The surface covered by the binder consisted mainly of β-strands and their adjoining loops, with a few helical residues, and mixed aliphatic side chains with threonines, serines and scattered charges. It belonged to a phage tail protein from Chloroflexota, possibly a single domain of it, and the binder was an 89-residue miniprotein. All structures and effects on binding were computed predictions, not measurements.

Target sequence: MARESDFLLGFAFTLETQGSLTGVFQEISGLGSENELVEQKIIQNGKEVIQKVPGRLKFTDVTLKAGITKNMEIWTWRKMVEEGKIATARKNATITALDRSGTPAAQWSFVNMWPSKVSGPQFQADANSFVMEEVTLTFENYKREL

Starting binder sequence: SSDIEKVVALAEYFLPEVEVEIIKEKKYKDYIIATLSFKHKDPKINRISRKGKIGGILKFKFPNSKLTQKDMMKSYEEVRDVLMEWLNQ

Predicted starting complex, target first:
Amino acid sequence: MARESDFLLGFAFTLETQGSLTGVFQEISGLGSENELVEQKIIQNGKEVIQKVPGRLKFTDVTLKAGITKNMEIWTWRKMVEEGKIATARKNATITALDRSGTPAAQWSFVNMWPSKVSGPQFQADANSFVMEEVTLTFENYKREL
Amino acid sequence: SSDIEKVVALAEYFLPEVEVEIIKEKKYKDYIIATLSFKHKDPKINRISRKGKIGGILKFKFPNSKLTQKDMMKSYEEVRDVLMEWLNQ
């Protein structure tokens, strides 16, 4: 008797900071890079024109959504940032996309990541932790590892 | 513990028809034995099961240290495999 359709699920995204599992999420968005444009005036054929050249490389913040773990580590991490302890809050991190079998399908590593925004629903006082709804993570560089 | 809760949450996410609860944890020098209870969320399926299979109690061994992602995935796979075997009975 096969009930395989009852087990169809999307990916899970694990967040690992400094080698320890920090959270698990259902959604990821925002991975990307771009260069800032720098404008300069030059003279071409006796006329002033605007030249655009690539400036500083920047990366779009990563957003992890719909957390499935109750994990005070992310709230504690955000607290460091709120207290202005940015040097301590910067952590190297890894995000891994897992398929339904738990097999890694994609993996990204990040340099000096810290949470710029954290939000989640309030729970009733039957537990001392909250399921994280969304975390926005900024970083200085990233690399696709898988 | 928080790490064992993460394993349970992942198991419930990938097997949404099963409810898993941590009943107790017993710490030893190098490992933790977690006692998990589980049941099917549909009470009709639980009632159809033979006596002693309306849910169950399982014991799992975890490292007595902060779990890496690799350790967490290994523990999740072990829990998943036992739960899937139970669901196929």

Each mutant was made from, and compared with, the best design up to that point, termed the parent.

## Mutant 1

In the binder's first helix, Lys6 was changed to His and Tyr13 to Ala. The starting design could not be placed reliably on the target, so their original contacts were unknown. The mutant was expected to bind less avidly than the parent and was set aside. Its placement was also uncertain, leaving no contacts to explain the decline.

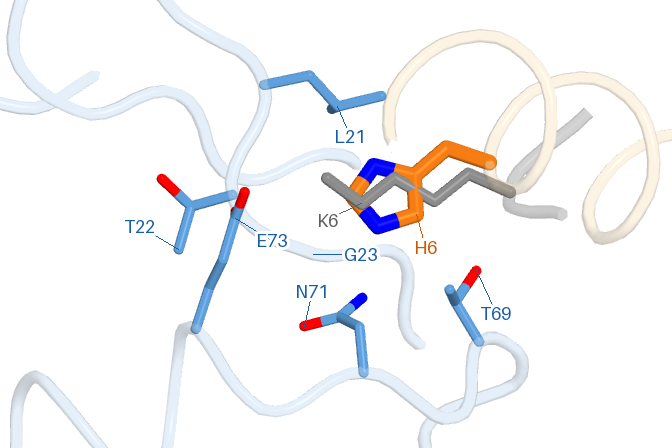
Lys6 to His, with the old side chain in gray, the new one in orange and target residues, including Leu21, Thr69 and Glu73, in blue. In every panel, a dashed line is a polar contact in that particular model; the text follows the consensus of the predictions, so the two can differ.

## Mutant 2

Ala9 to Ile, in the first helix, was paired with Pro16 to Ser, in a loop; neither original residue had assignable contacts. Computationally, this binder bound unfavorably compared with the parent, which was retained. No dependable binding mode emerged, and the two effects could not be separated.

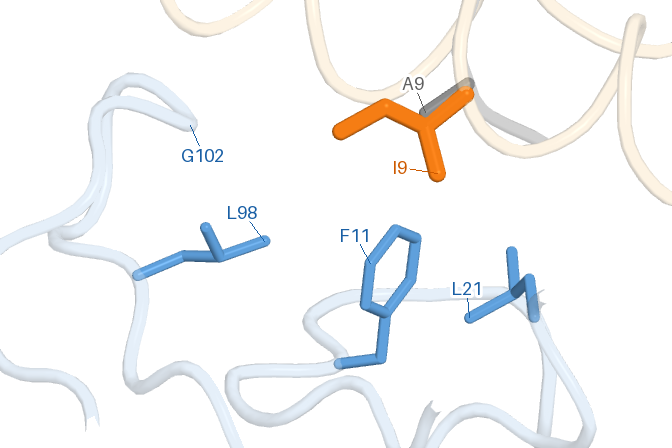
Ala9 to Ile near target Phe11, Leu21 and Leu98, with the parent overlaid on the mutant's pose.

## Mutant 3

Binder Tyr13 was changed to Ser and the loop residue Glu17 to Arg, again without known starting contacts. Per the model, the pair probably lowered affinity, and it was dropped. The complex remained too poorly defined to suggest why.

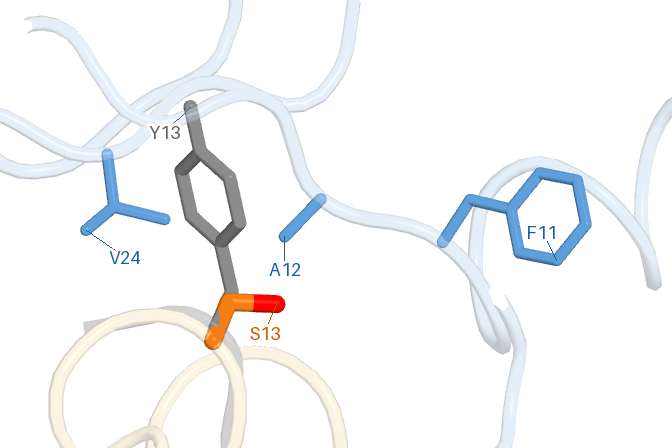
Tyr13 to Ser near target Phe11, Ala12 and Val24, with the parent overlaid on the mutant's pose.

## Mutant 4

Leu67, a binder loop residue whose partners were undefined, was changed to Phe. This was predicted to give a tighter binder, which became the parent. The complex was now well defined, with a backbone-to-backbone hydrogen bond between Phe67 and target Leu21. Because that bond did not involve the ring, the benefit may have been indirect, perhaps through a steadier loop.

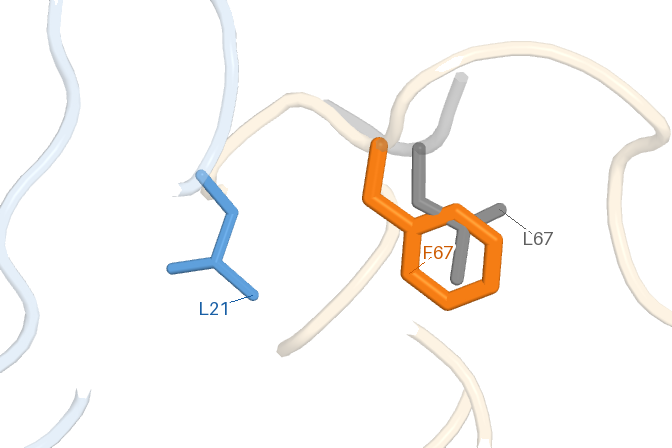
Leu67 to Phe beside target Leu21.

## Mutant 5

Glu5 to Phe, in the first helix, was combined with Gln69 to Leu and Tyr76 to Thr, in the third. Glu5 had grazed target Thr69, while Gln69 had rested on target Thr96 and made a backbone hydrogen bond to Glu16. Tyr76 had lain against target Gly102 and hydrogen-bonded to the Arg100 backbone.

The mutant was expected to bind far less avidly than the parent and was rejected. It no longer had a reliable position on the target. Threonine cannot match tyrosine's reach, which offered one plausible cause, although no substitution was isolated.

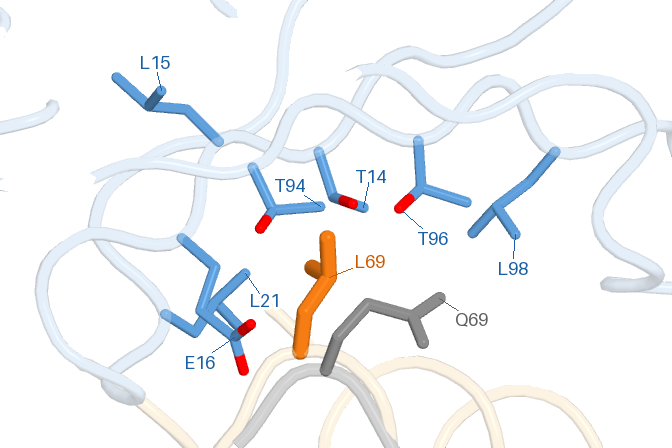
Gln69 to Leu, superposed on an earlier pose, near target Thr14, Glu16 and Thr96.

## Mutant 6

Binder Tyr13 alone was changed to Asn. The tyrosine had nestled against target Ala12, Gln26 and Ile68 and hydrogen-bonded to the Phe11 backbone. Computationally, binding compared very unfavorably with that of the parent, which was kept. The binding mode became uncertain, suggesting that a short amide, though able to form hydrogen bonds, could not replace the ring's length and surface.

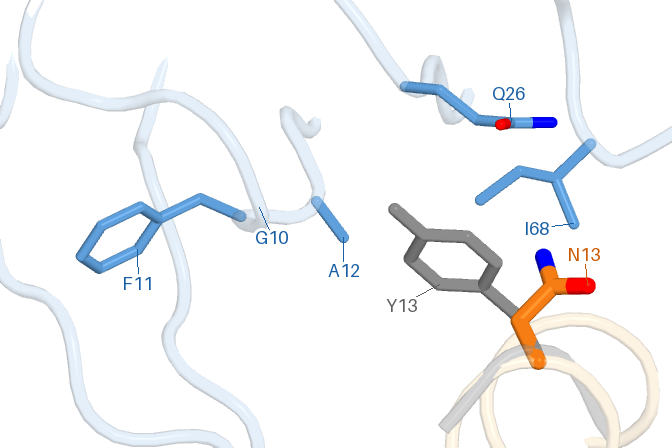
Tyr13 to Asn, superposed on an earlier pose, near target Phe11, Gln26 and Ile68.

## Mutant 7

Phe14, in the binder's first helix, was changed to Gln. It had contacted target Ala12, Asp99 and Arg100, with a backbone hydrogen bond to the last. Per the model, the substitution probably lowered affinity sharply, and it was discarded. No trustworthy complex remained, perhaps because flexible, polar glutamine filled this site poorly compared with a flat, nonpolar ring.

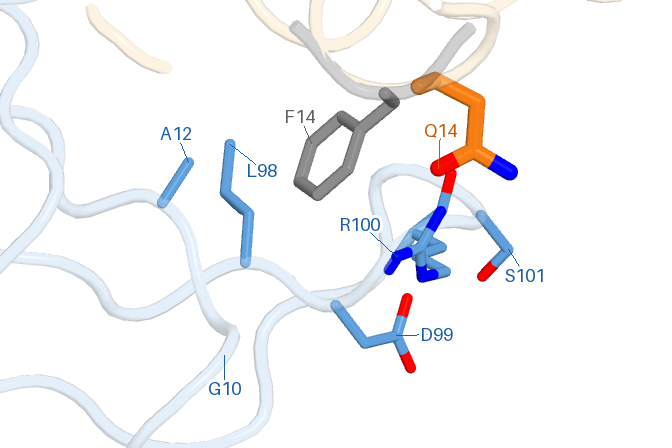
Phe14 to Gln, superposed on an earlier pose, near target Ala12, Asp99 and Arg100.

## Mutant 8

This binder carried Ser2 to Ala, Phe14 to Trp and Glu77 to Met. In the first helix, Ser2 had hydrogen-bonded to target Glu73 and Phe14 had met target Ala12, Asp99 and Arg100; in the third, Glu77 had brushed target Ser101. The prediction was a much looser binder, and the parent stood. The mutant could not be positioned with confidence. Tryptophan may have been too bulky for the site, but the other substitutions could also have contributed.

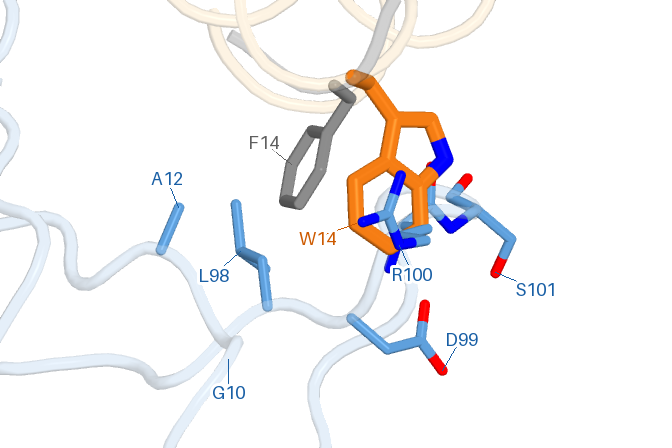
Phe14 to Trp, superposed on an earlier pose, near target Ala12, Leu98 and Arg100.

## Mutant 9

Binder Tyr13, which had reached target Phe11, Ala12, Gln26 and Ile68, was changed to Val. The mutant was expected to bind much less avidly than the parent and was not kept. Its orientation on the target was unresolved. Together with the asparagine result, this implied that a small side chain was insufficient here, whether polar or hydrophobic.

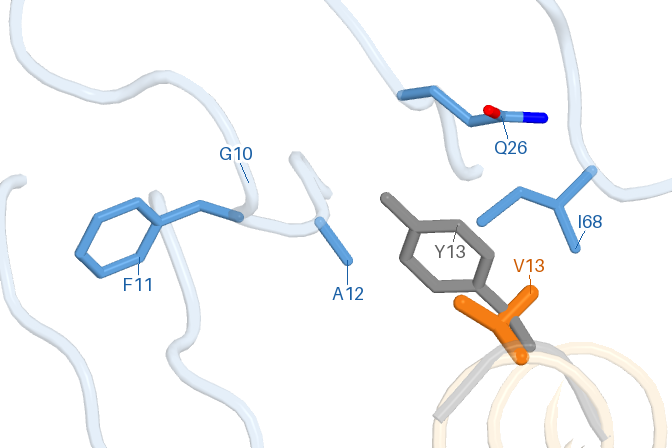
Tyr13 to Val, superposed on an earlier pose, near target Ala12, Gln26 and Ile68.

## Mutant 10

Binder Leu15 was changed to Tyr and Gln69 to Asn. Leu15, in a loop, had no consistent partner, whereas Gln69 had touched target Thr96 and made a backbone hydrogen bond to Glu16. Computationally, this mutant bound far more favorably than the parent and replaced it.

Tyr15 lay against target Arg100. Asn69 kept the backbone bond, packed against target Glu16 and hydrogen-bonded to Thr14 and Thr96. Elsewhere, binder Phe67 gained packing with target Leu21, and binder Tyr76 and Arg80 made new contacts with target Arg100, although Ser2 lost its bond to target Glu73. Aromatic rings stack well on arginine and amides pair well with threonine hydroxyls, so either substitution could have helped.

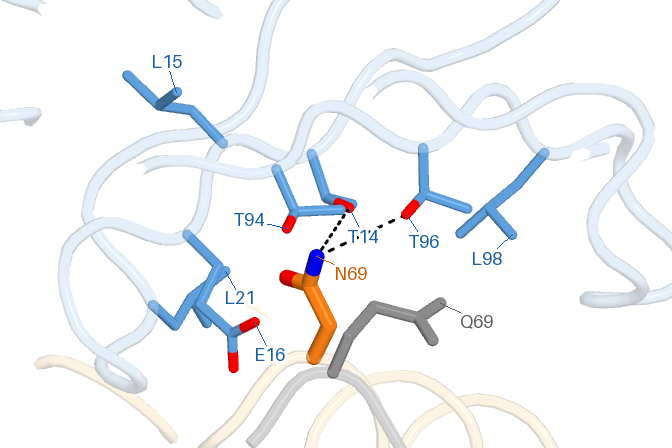
Gln69 to Asn among target Thr14, Glu16 and Thr96.

## Mutant 11

Binder Phe14, still seated against target Ala12, Asp99 and Arg100, was changed to Ile. Per the model, this probably reduced affinity greatly, so Phe was retained. The mutant lacked a credible placement. Hydrophobicity alone was apparently not enough, and the branched side chain may have been the wrong shape for the site.

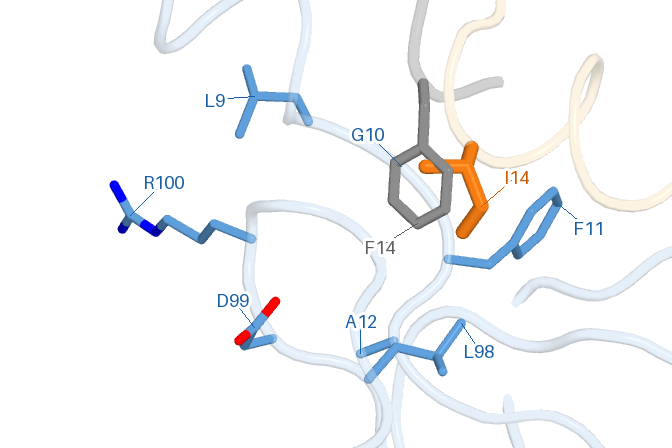
Phe14 to Ile near target Ala12, Asp99 and Arg100.

## Mutant 12

Ser65 to Arg, in a binder loop, accompanied Glu77 to Arg and Arg80 to Asn, in the third helix. Ser65 had no lasting contact, and Glu77 had only skimmed target Ser101. Arg80 had leaned on that serine and hydrogen-bonded to the backbone of target Arg100 and Ser101. The combination was predicted to make a tighter binder and was carried forward.

Arg77 now lay against target Gly102 and bonded to its backbone, whereas Asn80 kept only marginal contacts and Arg65 remained unengaged. Arginine's reach toward exposed backbone at position 77 may have outweighed the bonds lost at position 80, though it was not tested alone.

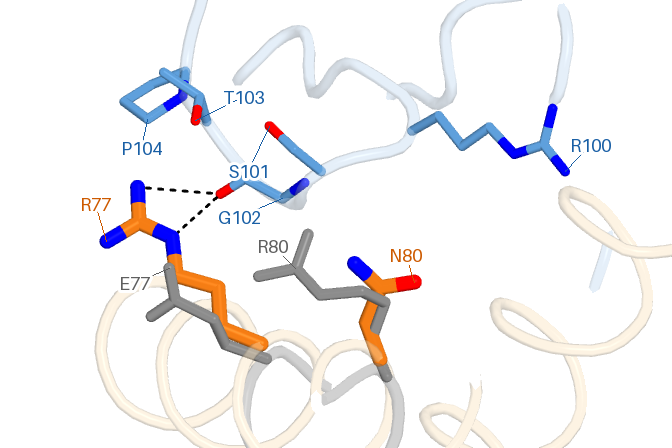
Glu77 to Arg and Arg80 to Asn beside target Arg100, Ser101 and Gly102.

## Mutant 13

In the binder's first helix, Leu10 was changed to Gln and Phe14 to Arg. Leu10 had lightly touched target Ala12, Val24, Ile68 and Leu98, and Phe14 had packed against target Phe11, Ala12, Asp99 and Arg100. The mutant was expected to bind far less avidly than the parent and was rejected. No clear binding mode survived. Both substitutions put polar groups against a partly nonpolar surface, and Arg14 may also have been repelled by target Arg100.

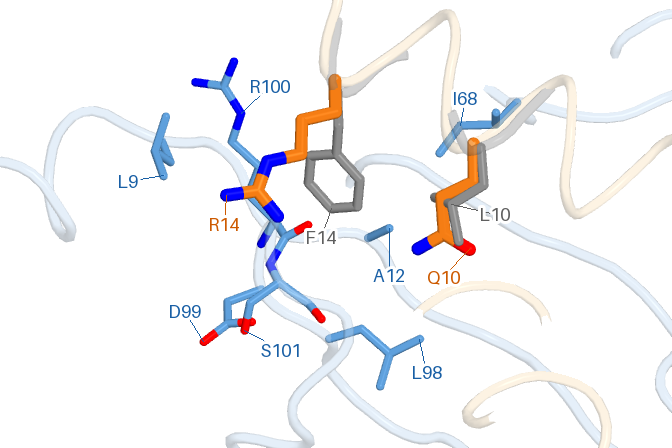
Phe14 to Arg and Leu10 to Gln, superposed on an earlier pose, near target Ala12, Ile68 and Arg100.

## Mutant 14

Asp3 to Asn, in the first helix, was joined by Asn69 to Leu and Ser75 to Lys, in the third. Asp3 had sat near the like charge of target Glu73, Asn69 had bonded to target Thr14, Glu16 and Thr96, and Ser75 had no regular partner. Computationally, the mutant bound comparably to the parent, which was kept.

Leu69 preserved the backbone bond to target Glu16 and packed against both threonines instead of bonding to them. Asn3 and Lys75 made no stable contacts, and binder Lys66 lost its hold on target Ser20 and Leu21. Relief of repulsion may have offset the losses, or each effect may have been small.

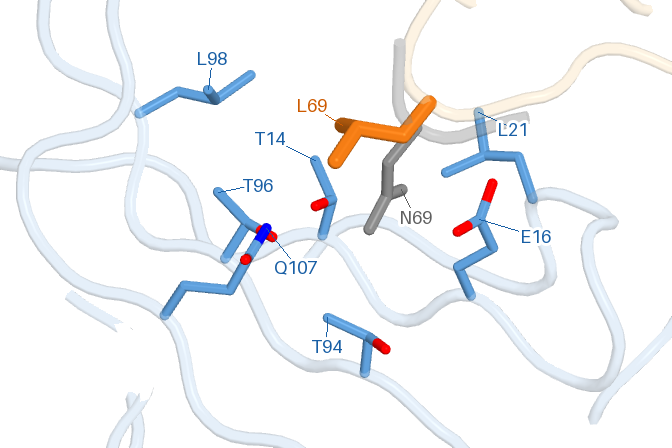
Asn69 to Leu among target Thr14, Glu16 and Thr96.

## Mutant 15

Binder Phe14 was changed to Glu and Asn80 to Asp. The former had occupied the site lined by target Phe11, Ala12, Asp99 and Arg100; the latter had just reached target Arg100 and Ser101. Per the model, affinity probably fell steeply, and neither substitution was kept. The complex became ill defined. Losing the ring fitted the earlier results at position 14, and a carboxylate near target Asp99 may have added repulsion.

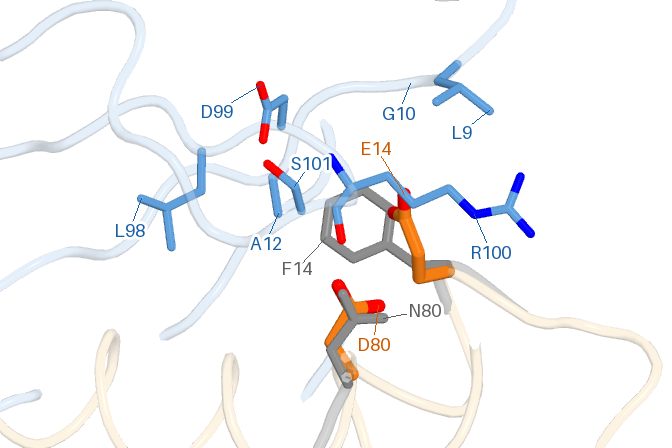
Phe14 to Glu and Asn80 to Asp, superposed on an earlier pose, near target Asp99, Arg100 and Ser101.

## Mutant 16

The substitutions were Lys6 to Ser, Met72 to Phe and Asn80 to His. Lys6 had touched target Leu21 and Thr69 and formed a salt bridge with Glu73. In the third helix, Met72 had rested on target Leu21, and Asn80 had grazed target Arg100 and Ser101. The modelled result was a tighter binder, which became the parent.

Phe72 spread across target Thr14, Leu21 and Val24, while His80 bonded to the target Arg100 backbone and met Ser101. Ser6 retained only target Thr69. Binder Asp3 no longer lay close to target Glu73, and Phe67 lost its packing with target Leu21. Broader coverage of the strands and the restored backbone bond plausibly outweighed the lost salt bridge, but the contributions were not separated.

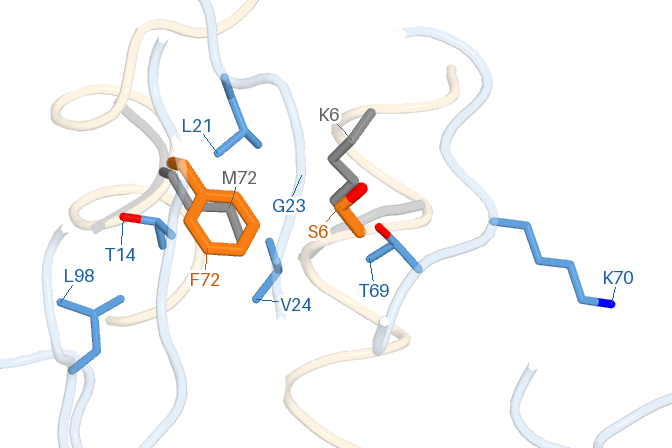
Met72 to Phe and Lys6 to Ser near target Thr14, Leu21, Val24 and Thr69.

## Mutant 17

Glu19 to Lys, in the binder's first strand, was combined with Met73 to Ile and His80 to Arg, in the third helix. Glu19 had no persistent contact, Met73 had spanned target Leu98 and Pro104, and His80 had engaged target Arg100 and Ser101. The mutant was expected to bind about as avidly as the parent and was not adopted.

Ile73 reached only target Leu98, Arg80 kept only target Ser101, and binder Tyr76 lost contact with that serine. Lys19 stayed free. These thinner contacts did not explain the unchanged outcome.

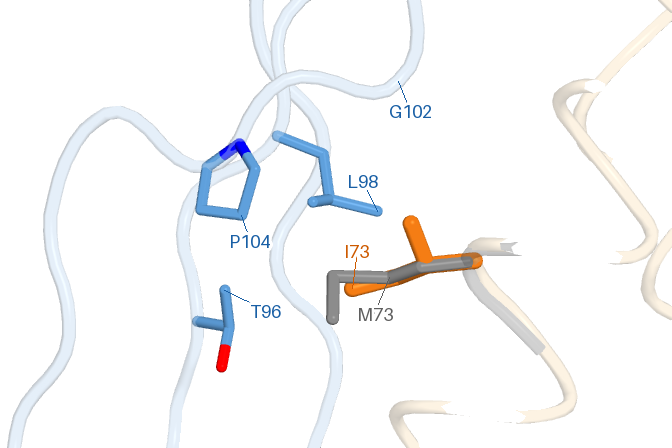
Met73 to Ile near target Leu98 and Pro104.

## Mutant 18

Binder Asn69 was changed to Leu and His80 to Arg. Asn69 had hydrogen-bonded to target Thr14, Glu16 and Thr96, and His80 to the target Arg100 backbone. Computationally, binding was comparable to that of the parent, which stayed in place. Leu69 again packed against the threonines and kept the backbone bond, while Arg80 touched target Ser101 and Tyr76 ceased to. Threonine offers both a methyl and a hydroxyl group, which may explain why either leucine or asparagine served.

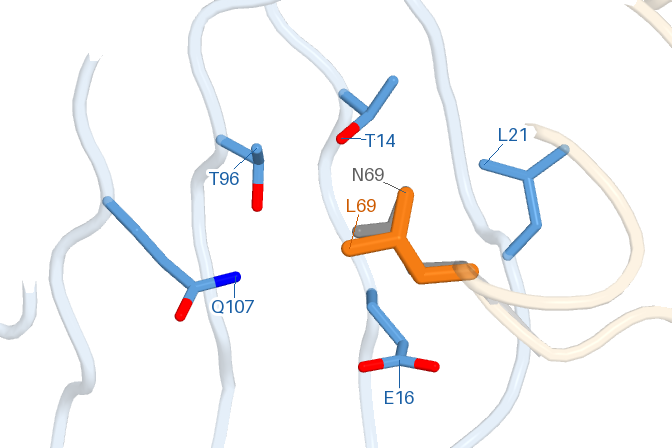
Asn69 to Leu near target Thr14, Glu16, Leu21 and Thr96.

## Mutant 19

This binder carried Phe67 to Thr, Met73 to Arg and His80 to Tyr. Phe67 had paired its backbone with that of target Leu21, Met73 had covered target Leu98 and Pro104, and His80 had engaged target Arg100 and Ser101. Per the model, the set probably lowered affinity, and it was discarded.

Each new residue kept the same partners, although Tyr80 offered packing without a hydrogen bond. Binder Lys66 lost its bond to target Leu21, and Arg77 shifted from target Gly102 to the Ser101 backbone. A disturbed binder loop or a charge on a nonpolar patch could have been responsible.

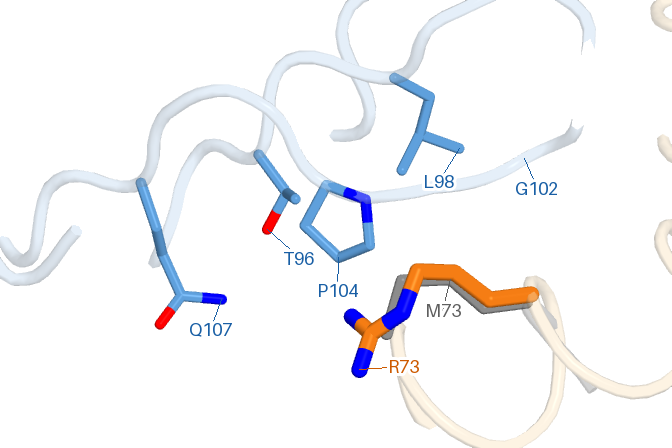
Met73 to Arg near target Leu98, Gly102 and Pro104.

## Resulting design and target preferences

Mutant 16 was the best design overall and was predicted to bind far better than the start, with a confidently modelled interface. It carried Lys6 to Ser, Leu15 to Tyr, Ser65 to Arg, Leu67 to Phe, Gln69 to Asn, Met72 to Phe, Glu77 to Arg and Arg80 to His.

Final binder sequence: SSDIESVVALAEYFYPEVEVEIIKEKKYKDYIIATLSFKHKDPKINRISRKGKIGGILKFKFPNRKFTNKDFMKSYREVHDVLMEWLNQ

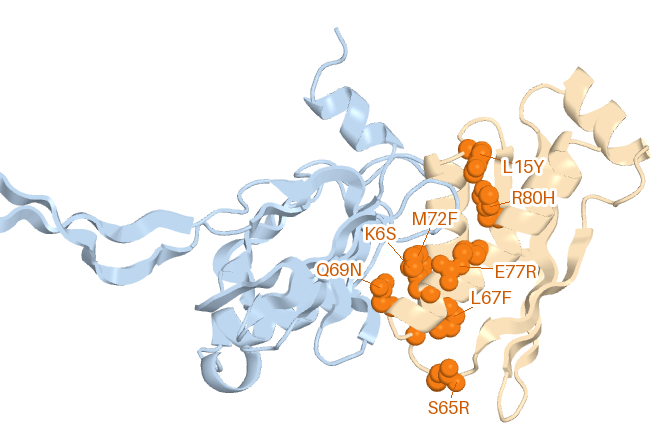
The final complex, with the target in pale blue, the binder in pale orange and side chains differing from the start as orange spheres.

The predictions most clearly favored two aromatic residues on the binder's first helix: Tyr13 against target Phe11, Ala12, Gln26 and Ile68, and Phe14 against target Ala12, Asp99 and Arg100. They also favored Phe67 in the binder loop beside target Leu21, the only substitution that helped when made alone.

Other preferences rested on combined substitutions. Over the target's strands, the predictions favored hydrophobic side chains at binder positions 72 (Phe) and 73 (Met or Ile), with Asn or Leu at 69. Along the target loop from Arg100 to Gly102, they favored binder Tyr15 for packing and the long hydrogen-bond donors Tyr76 and Arg77 for the exposed backbone, while position 80 accepted His or Arg.

They argued against shrinking binder Tyr13 and against every tested replacement of Phe14, whether polar, charged, branched or larger. More tentatively, they disfavored a short side chain at position 76, a polar one at 10 and a charged one at 73.